Designing a minibinder against the chaperone SecB

The target is the protein-export chaperone SecB from Bacillota: MNNKEIKSSLHFIDYIVNFIEFHRNDDFEESTPNIDFNINREVDYLEDEDNTMLVTIEVTLFDNPKENNYPFSMKLNVTGIFELENIALDKRESFAEVNSVAILFPYIRSLITTYTSNSNVPPLILPPINVLKLIEKEKEKEKIKKIK

The starting binder is a helical miniprotein of 93 residues: SSYTYEEKREEFRRRAEEAVDYLEEVLDEEDDEEAEFLLEMIEQALEALDRSIEQAFNVAEHGLELVVDNPEEVSEELIEMAREFLEVLDELR

Computed backbone of the complex, before any changes:
């Protein structure tokens, strides 16, 4: 697509995998646990000529695997690099920050599936899920922690 | 699916470009945050298409599913377009 009349205001440049942690639970007692994962998001706006927005997403899968009898645990930390164009300041949270997570999630899902498929554990494919509702849940947890 | 990789790429491109045309018409008439979101996701999918058909499908599918799964804030016409595109993706796989 090269139509200049298309008003794409969020330009995904690339992503960087900062780290991947994987820990097998050798004490796992055979079961079929529900997929348990959590997402944390941090956003940094650079004051540069390109209006760069860095979105760091940390996904924790099957946290505390021995205590919860999960087959393994995994943590993935990824930073997406975006450039903002024609986005008003009051639309950054509702548009750019939400859309950037939606753009990054399929890449994160692919990384998790590829890694688990090569790690001699039952392969894990994250289902299509409403990642926006998961972020809403994380924001509610942060509000509770700050009040307490 | 019996499609070759090249057939998947071309059929996806055709359908994705039709979706872009539709979304641009919607946005010419009114502000629609869900249409803007979908347009961005489909454009990102098209950009990925030449590198990885699977990633293009994954990005488009994710955007379309987010719209379908949040129907209270989305027009019926946009939901129908998203569902039709999802059916295409399912057939191409």
């Amino acid at each position: 697509m090269n139509n200049k009349e298309i008003k794409s205001s969020l330009h995904f440049i690339d992503y960087i995998v900062n780290f991947i942690e994987f820990h097998r639970n050798d004490d796992f007692e055979e079961s079929t646990p529900n997929i348990d994962f959590n997402i944390n998001r941090e956003v940094d706006y650079l004051e540069d000529e390109d209006n760069t927005m860095l979105v760091t997403i940390e996904v924790t899968l099957f946290d505390n695997p021995k205590e919860n009898n999960y087959p393994f645990s995994m943590k993935l930390n990824v930073t997406g690099i975006f450039e903002l164009e024609n986005i008003a300041l009051d639309k950054r949270e509702s548009f750019a920050e939400v859309n950037s997570v939606a753009i990054l999630f399929p890449y994160i899902r692919s990384l998790i599936t590829t890694y688990t498929s090569n790690s001699n554990v039952p392969p894990l494919i994250l289902p299509p899920i409403n990642v926006l509702k998961l972020i809403e849940k994380e924001k509610e947890k942060e509000k509770i922690k700050k009040i307490k | 699916s019996s499609y070759t990789y090249e057939e998947k790429r071309e059929e996806f491109r055709r359908r994705a470009e039709e979706a872009v045309d539709y979304l641009e018409e919607v946005l010419d008439e009114e502000d629609d945050e869900e249409a803007e979101f979908l347009l961005e996701m489909i454009e990102q999918a098209l950009e990925a298409l030449d590198r990885s058909i699977e990633q293009a499908f994954n990005v488009a599918e994710h955007g379309l599913e987010l719209v379908v799964d949040n129907p209270e804030e989305v027009s019926e016409e946009l939901i129908e377009m998203a569902r039709e595109f999802l059916e295409v993706l399912d057939e191409l796989r």

The site on SecB centres on a largely nonpolar helical surface that includes A102, I103, F105, P106 and Y107, with R109 alongside. Nearby, a target loop runs from P127 to N130 and leads into the helical V131, L132 and K133. The starting binder faces this site with F37, M41 and Q44 from its second helix, Q55, V59, H62 and L66 from its third, and N70 from the following loop.

The structures and binding effects described here may be reasonable, but all are computed rather than measured. Each candidate makes one or two replacements in the parent, the best binder so far, and is compared with it.

Candidate 1. Problem: What does F37G/M41Y do in the second helix? Solution: Predicted binding is weaker. In the parent, F37 rests against target N99 and A102, and M41 against target A102 and I103. The candidate has no reliable placement on SecB. Glycine removes a large side chain and tends to loosen helices, while tyrosine is bulkier than methionine, so either could be responsible.

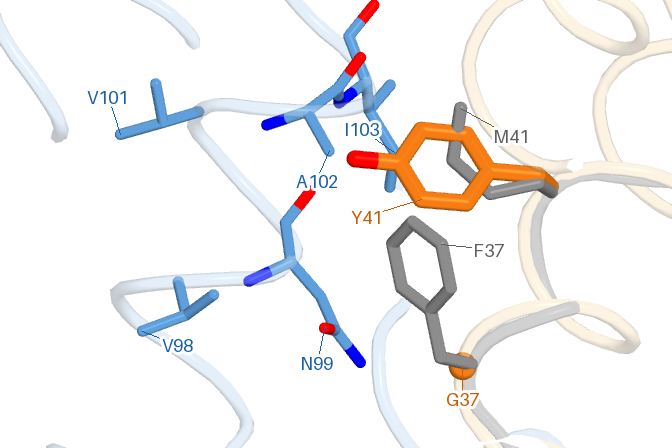
F37G/M41Y overlaid on the parent's pose, with old side chains in gray, new ones in orange, and target residues including N99, A102 and I103 in blue. Here and below, any dashes link polar atoms that lie close in one sampled model; the text follows the consensus of the predictions, so the two can differ.

Candidate 2. Problem: How does E24Y/Q44K fare? Solution: The pair weakens predicted binding. E24, in the binder's first helix, has no consistent target contact, whereas Q44 lies against target I103. A lysine charge may be unwelcome beside that nonpolar residue, but the new complex is too uncertain to confirm this.

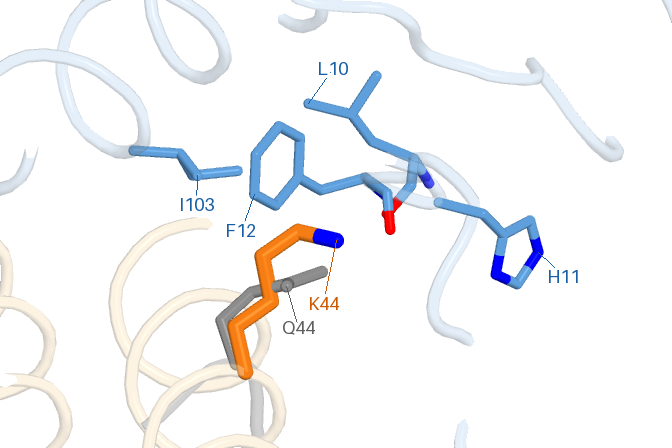
Q44K overlaid on the parent's pose, near target L10, F12 and I103.

Candidate 3. Problem: What follows from E24D/H62F? Solution: Predicted binding is about the same, and the parent stays. D24 forms a salt bridge with target K7. In the third helix, F62 keeps the histidine's contacts with target A102, F105 and P106 and adds V131. The extra contacts bring no evident advantage.

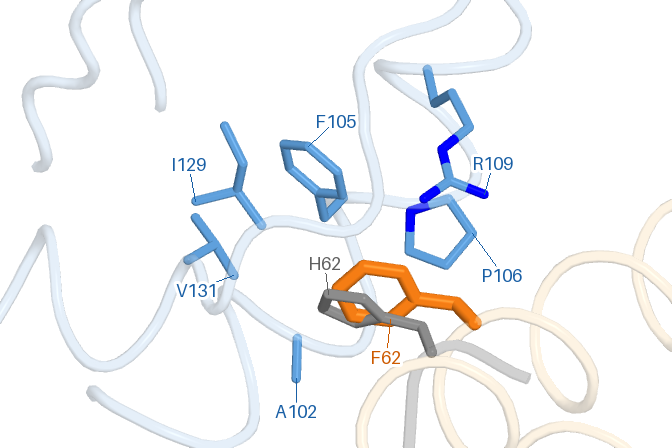
H62F beside target A102, F105, P106 and V131.

Candidate 4. Problem: What happens when L66V shortens a side chain in the third helix? Solution: Predicted binding is stronger, and this candidate becomes the parent. L66 sits against the polar target N130, while V66 meets target V131 and L132. Binder N70 also gains contact with target L132. Giving a nonpolar side chain nonpolar partners plausibly explains the improvement.

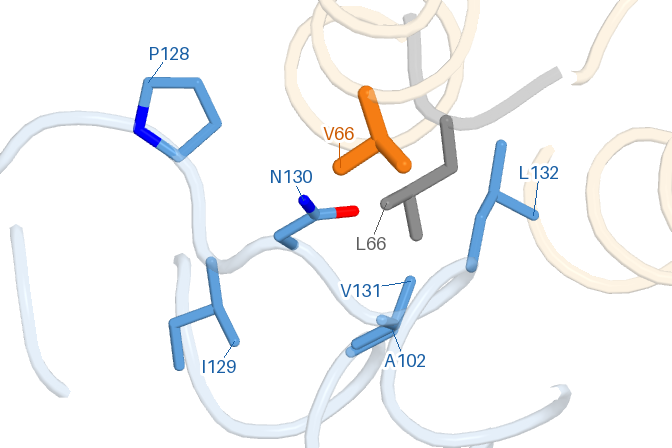
L66V with target N130, V131 and L132.

Candidate 5. Problem: How does H62M, trading a ring for a flexible chain, compare? Solution: The prediction is for weaker binding. In the current parent, H62 touches target A102, F105, P106, P128 and I129. M62 keeps only F105 and P106, and binder N70 loses target L132. A flat ring seems better able to span the target's helix and loop.

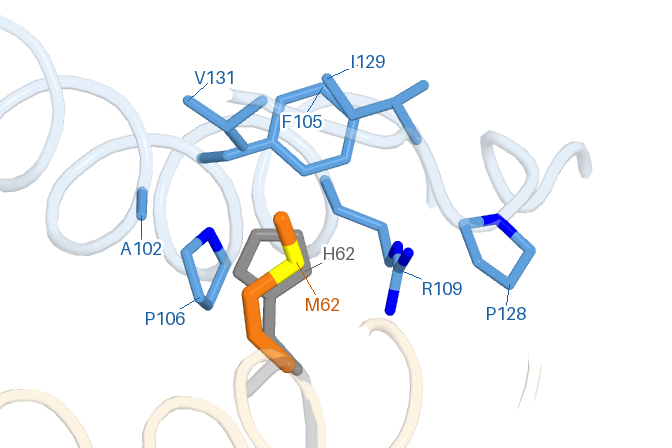
H62M among target F105, P106, P128 and I129.

Candidate 6. Problem: What is the effect of neutralizing a third-helix charge with E65Q? Solution: Binding is predicted to weaken. E65 forms a salt bridge with target R109 and leans on target P128. Q65 retains P128 but loses the bridge, and binder F37 loses target L132. Because glutamine is nearly the same size as glutamate, the missing charge is the likely cause.

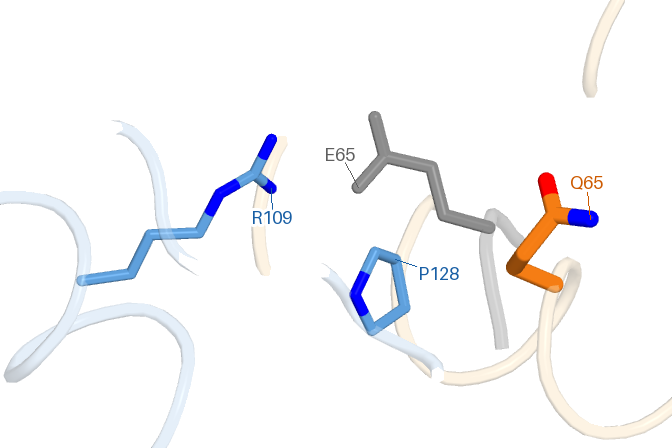
E65Q next to target R109 and P128.

Candidate 7. Problem: What does L39W/M41V bring to the second helix? Solution: Predicted binding is much weaker. L39 only grazes target K7, while M41 covers target A102 and I103, and no dependable arrangement emerges once both are replaced. Valine may lack methionine's reach, or tryptophan may crowd the edge of the site.

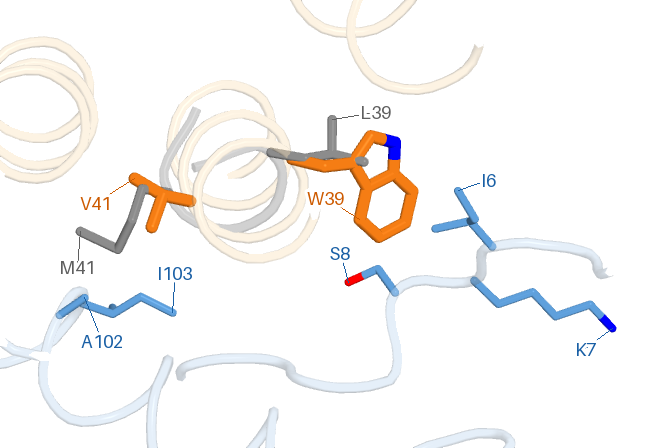
L39W/M41V with target K7, A102 and I103.

Candidate 8. Problem: How does the binder respond to two nonpolar replacements, E65I/N70L? Solution: It is predicted to bind far more weakly. Isoleucine cannot reproduce the salt bridge from E65 to target R109, and leucine's side chain cannot supply the hydrogen bond from N70 to target N130. Losing these polar links is a reasonable explanation, though the candidate's placement is unresolved.

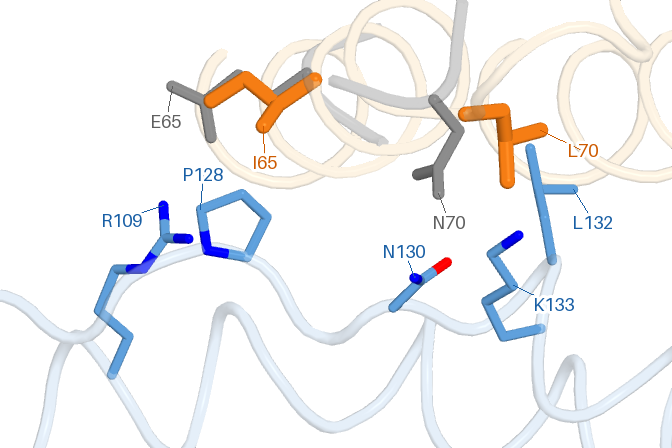
E65I/N70L overlaid on the parent's pose, near target R109, P128 and N130.

Candidate 9. Problem: Where does N58D/V67S leave the design? Solution: Modelled binding is substantially weaker, with no trustworthy bound structure. Both positions are in the third helix, where N58 just brushes target P106 and V67 target L132. Such faint contacts do not explain the loss, although both new residues are poor helix formers and might unsettle the binder itself.

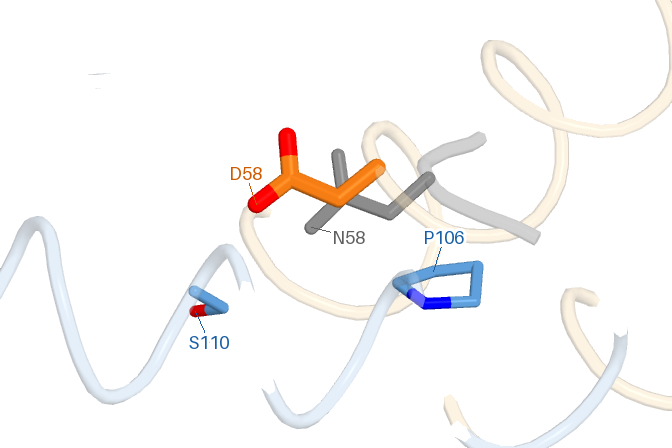
N58D near target P106 and S110.

Candidate 10. Problem: What comes of E24D/V59R? Solution: Much weaker binding is predicted. V59, in the third helix, nestles against target P106 and Y107, while E24 scarcely reaches target K7. The new contacts are uncertain. Since E24D is tolerated in candidate 3, suspicion falls on placing a long, charged arginine against two rings.

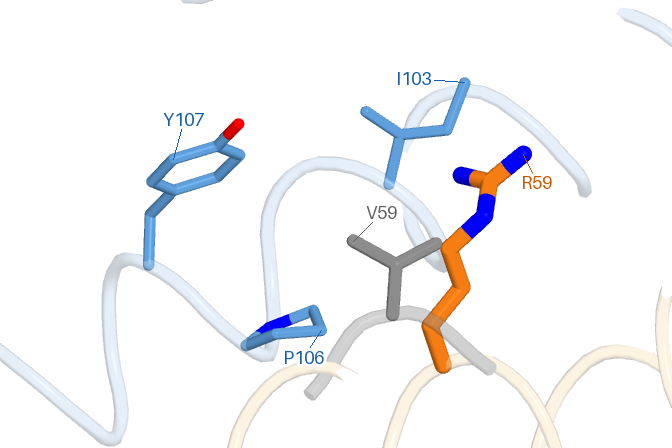
V59R facing target I103, P106 and Y107.

Candidate 11. Problem: How do the aromatic replacements M41F/H62Y perform? Solution: Together they make predicted binding far weaker. In the parent, M41 and H62 both touch target A102, from different helices. Enlarging both may overcrowd that spot, but without a reliable complex neither replacement can be singled out.

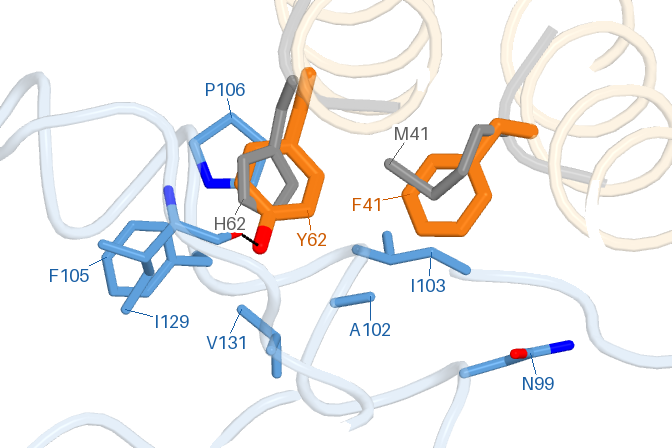
M41F/H62Y around target A102, I103, F105 and P106.

Candidate 12. Problem: What about H62Y/D69A? Solution: Predicted binding is stronger, and both replacements join L66V in the parent. Y62 gives up target A102, keeps F105, P106 and P128, adds R109, and hydrogen-bonds to the backbone of I129. Binder position 69, late in the third helix, skims target P128 before and after. The binder also shifts: its E34 trades target L132 for a salt bridge with K133, its V66 gains target P128 and N130, and its F37 leaves target A102 and V131. Tyrosine's contacts suggest a cause, but alanine may also steady the helix. Tyrosine can evidently fit here, which points to M41F, or the combination, in candidate 11.

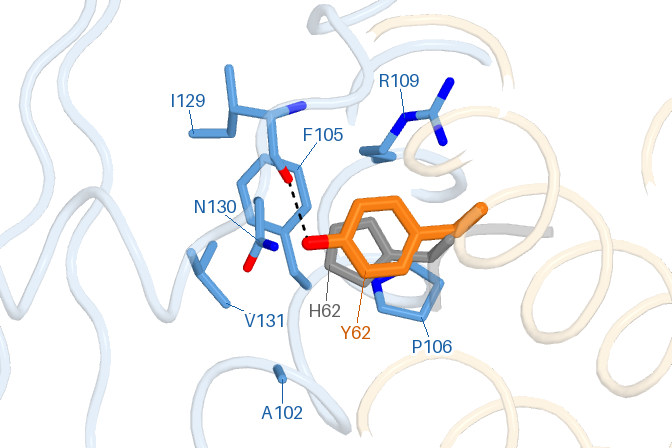
H62Y with target F105, P106, R109 and I129.

Candidate 13. Problem: What results from D28P/V59Y? Solution: Predicted binding weakens sharply, and the binder has no clear position on SecB. D28 makes no lasting target contact, but proline could disrupt the first helix in which it sits. Tyrosine may also be too large for the space V59 fills against target P106 and Y107.

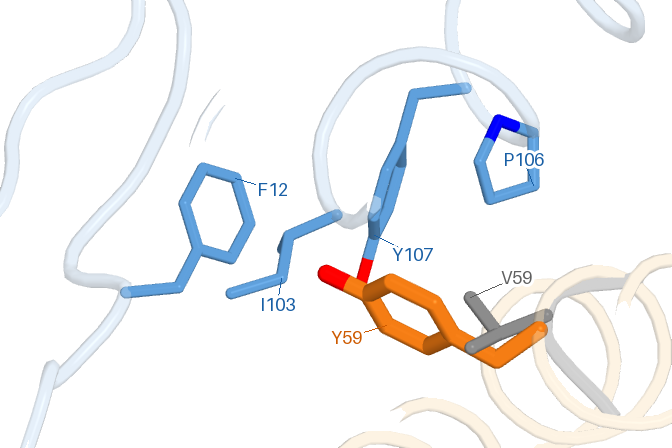
V59Y overlaid on the parent's pose, near target I103, P106 and Y107.

Candidate 14. Problem: What does V59I do on its own? Solution: It makes predicted binding much weaker. I59 loses valine's contacts with target P106 and Y107 and only grazes I103. Binder Y62 comes away from target R109 and P128, although binder E40 gains target N99. One extra carbon appears to be enough to unseat the third helix, suggesting a very close fit.

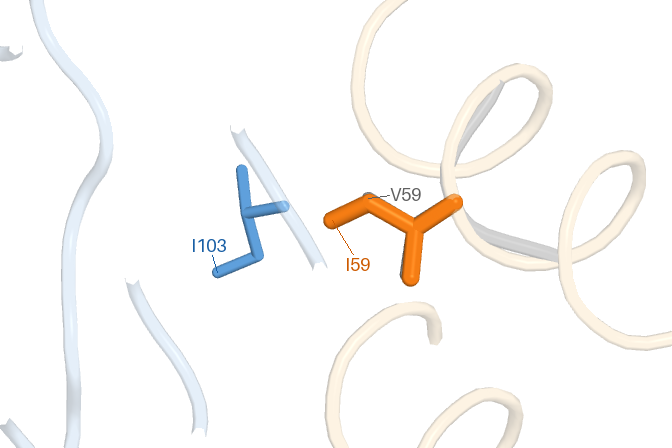
V59I near target I103, with the parent overlaid on the candidate's pose.

Candidate 15. Problem: How does F37V/Y62F turn out? Solution: Predicted binding is much stronger, making this the new parent. F37 touches target N130 and L132, and V37 keeps only L132. F62 retains target F105, P106, R109 and P128, and rests against I129 in place of the hydrogen bond. As the binder shifts, its E34 exchanges the salt bridge to target K133 for a hydrogen bond to N130 and contact with L132, and its E40 reaches target F95. The smaller valine may let the second helix settle more favorably, but the two replacements share the credit.

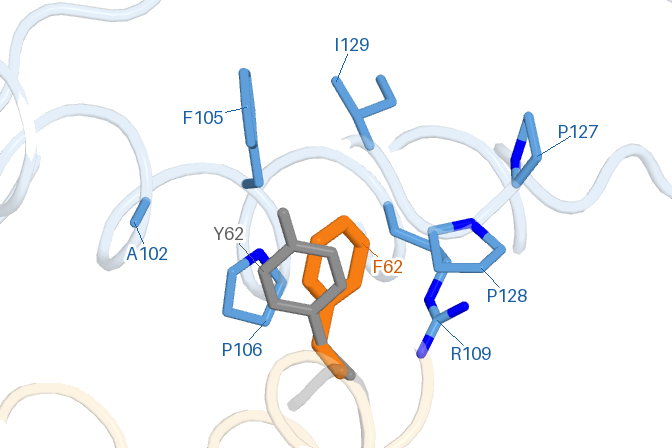
Y62F among target F105, P106, R109, P128 and I129.

Candidate 16. Problem: What happens with the smaller side chains of V37A/E61S? Solution: Binding is expected to be far weaker. A37 loses valine's hold on target L132, while position 61 in the binder's third helix hardly meets target R109 either way. Binder E34 loses target N130 and L132, and binder E40 loses target F95. New contacts from M41 to target I103 and A69 to target P128 do not compensate. Alanine may be too small to support the second helix here, though serine could contribute to the loss.

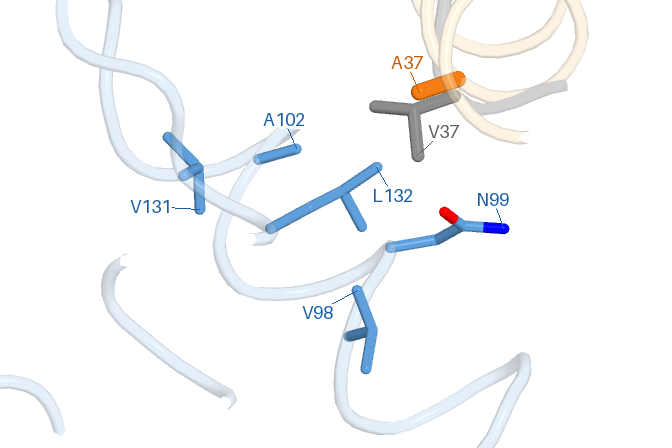
V37A near target N99, A102, V131 and L132.

Candidate 17. Problem: How does E24H in the first helix compare? Solution: Predicted binding is essentially unchanged, so the parent is kept. Neither glutamate nor histidine makes a consistent contact with SecB, as expected for a position outside the main interface.

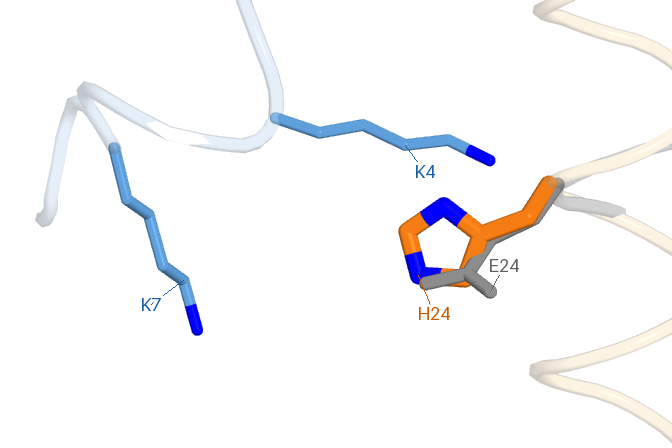
E24H with target K4 and K7.

The best design overall is candidate 15, which differs from the start by F37V/H62F/L66V/D69A. Its predicted binding is much stronger than the starting binder's, and its interface is modelled with confidence.

Its sequence is: SSYTYEEKREEFRRRAEEAVDYLEEVLDEEDDEEAEVLLEMIEQALEALDRSIEQAFNVAEFGLEVVVANPEEVSEELIEMAREFLEVLDELR

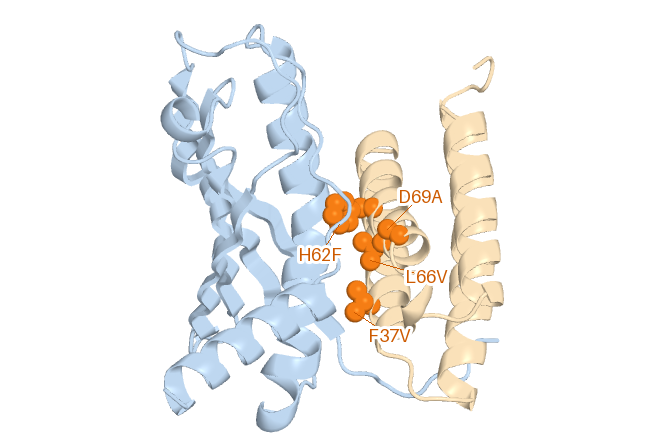
The whole final complex, with SecB in pale blue, the binder in pale orange, and side chains that differ from the start as orange spheres.

What does SecB want from a binder? The predictions favor a closely fitted nonpolar centre. On the binder's third helix, that means valine at 59 against target P106 and Y107, an aromatic ring at 62 spanning target F105, P106, P128 and I129, and a compact valine at 66 beside the target loop. Phenylalanine fills position 62 in the best design, although its benefit is never isolated. On the second helix, the favored combination has valine at 37 against target L132 and methionine at 41 against target A102 and P106.

Around this centre, the predictions favor polar partners, most clearly a negative charge at binder position 65 for target R109. The final model also has hydrogen bonds from binder E34, Q44 and N70 to target N130, the L10 backbone and K133, respectively. Binder E72 and E73, which are never varied, form salt bridges with target K133.

The clearest things to avoid, judging by single replacements, are enlarging binder V59, neutralizing E65 and exchanging the ring at 62 for methionine. More tentatively, the predictions for pairs argue against shrinking position 37 to alanine or glycine, replacing M41, making N70 nonpolar, or putting proline inside a helix.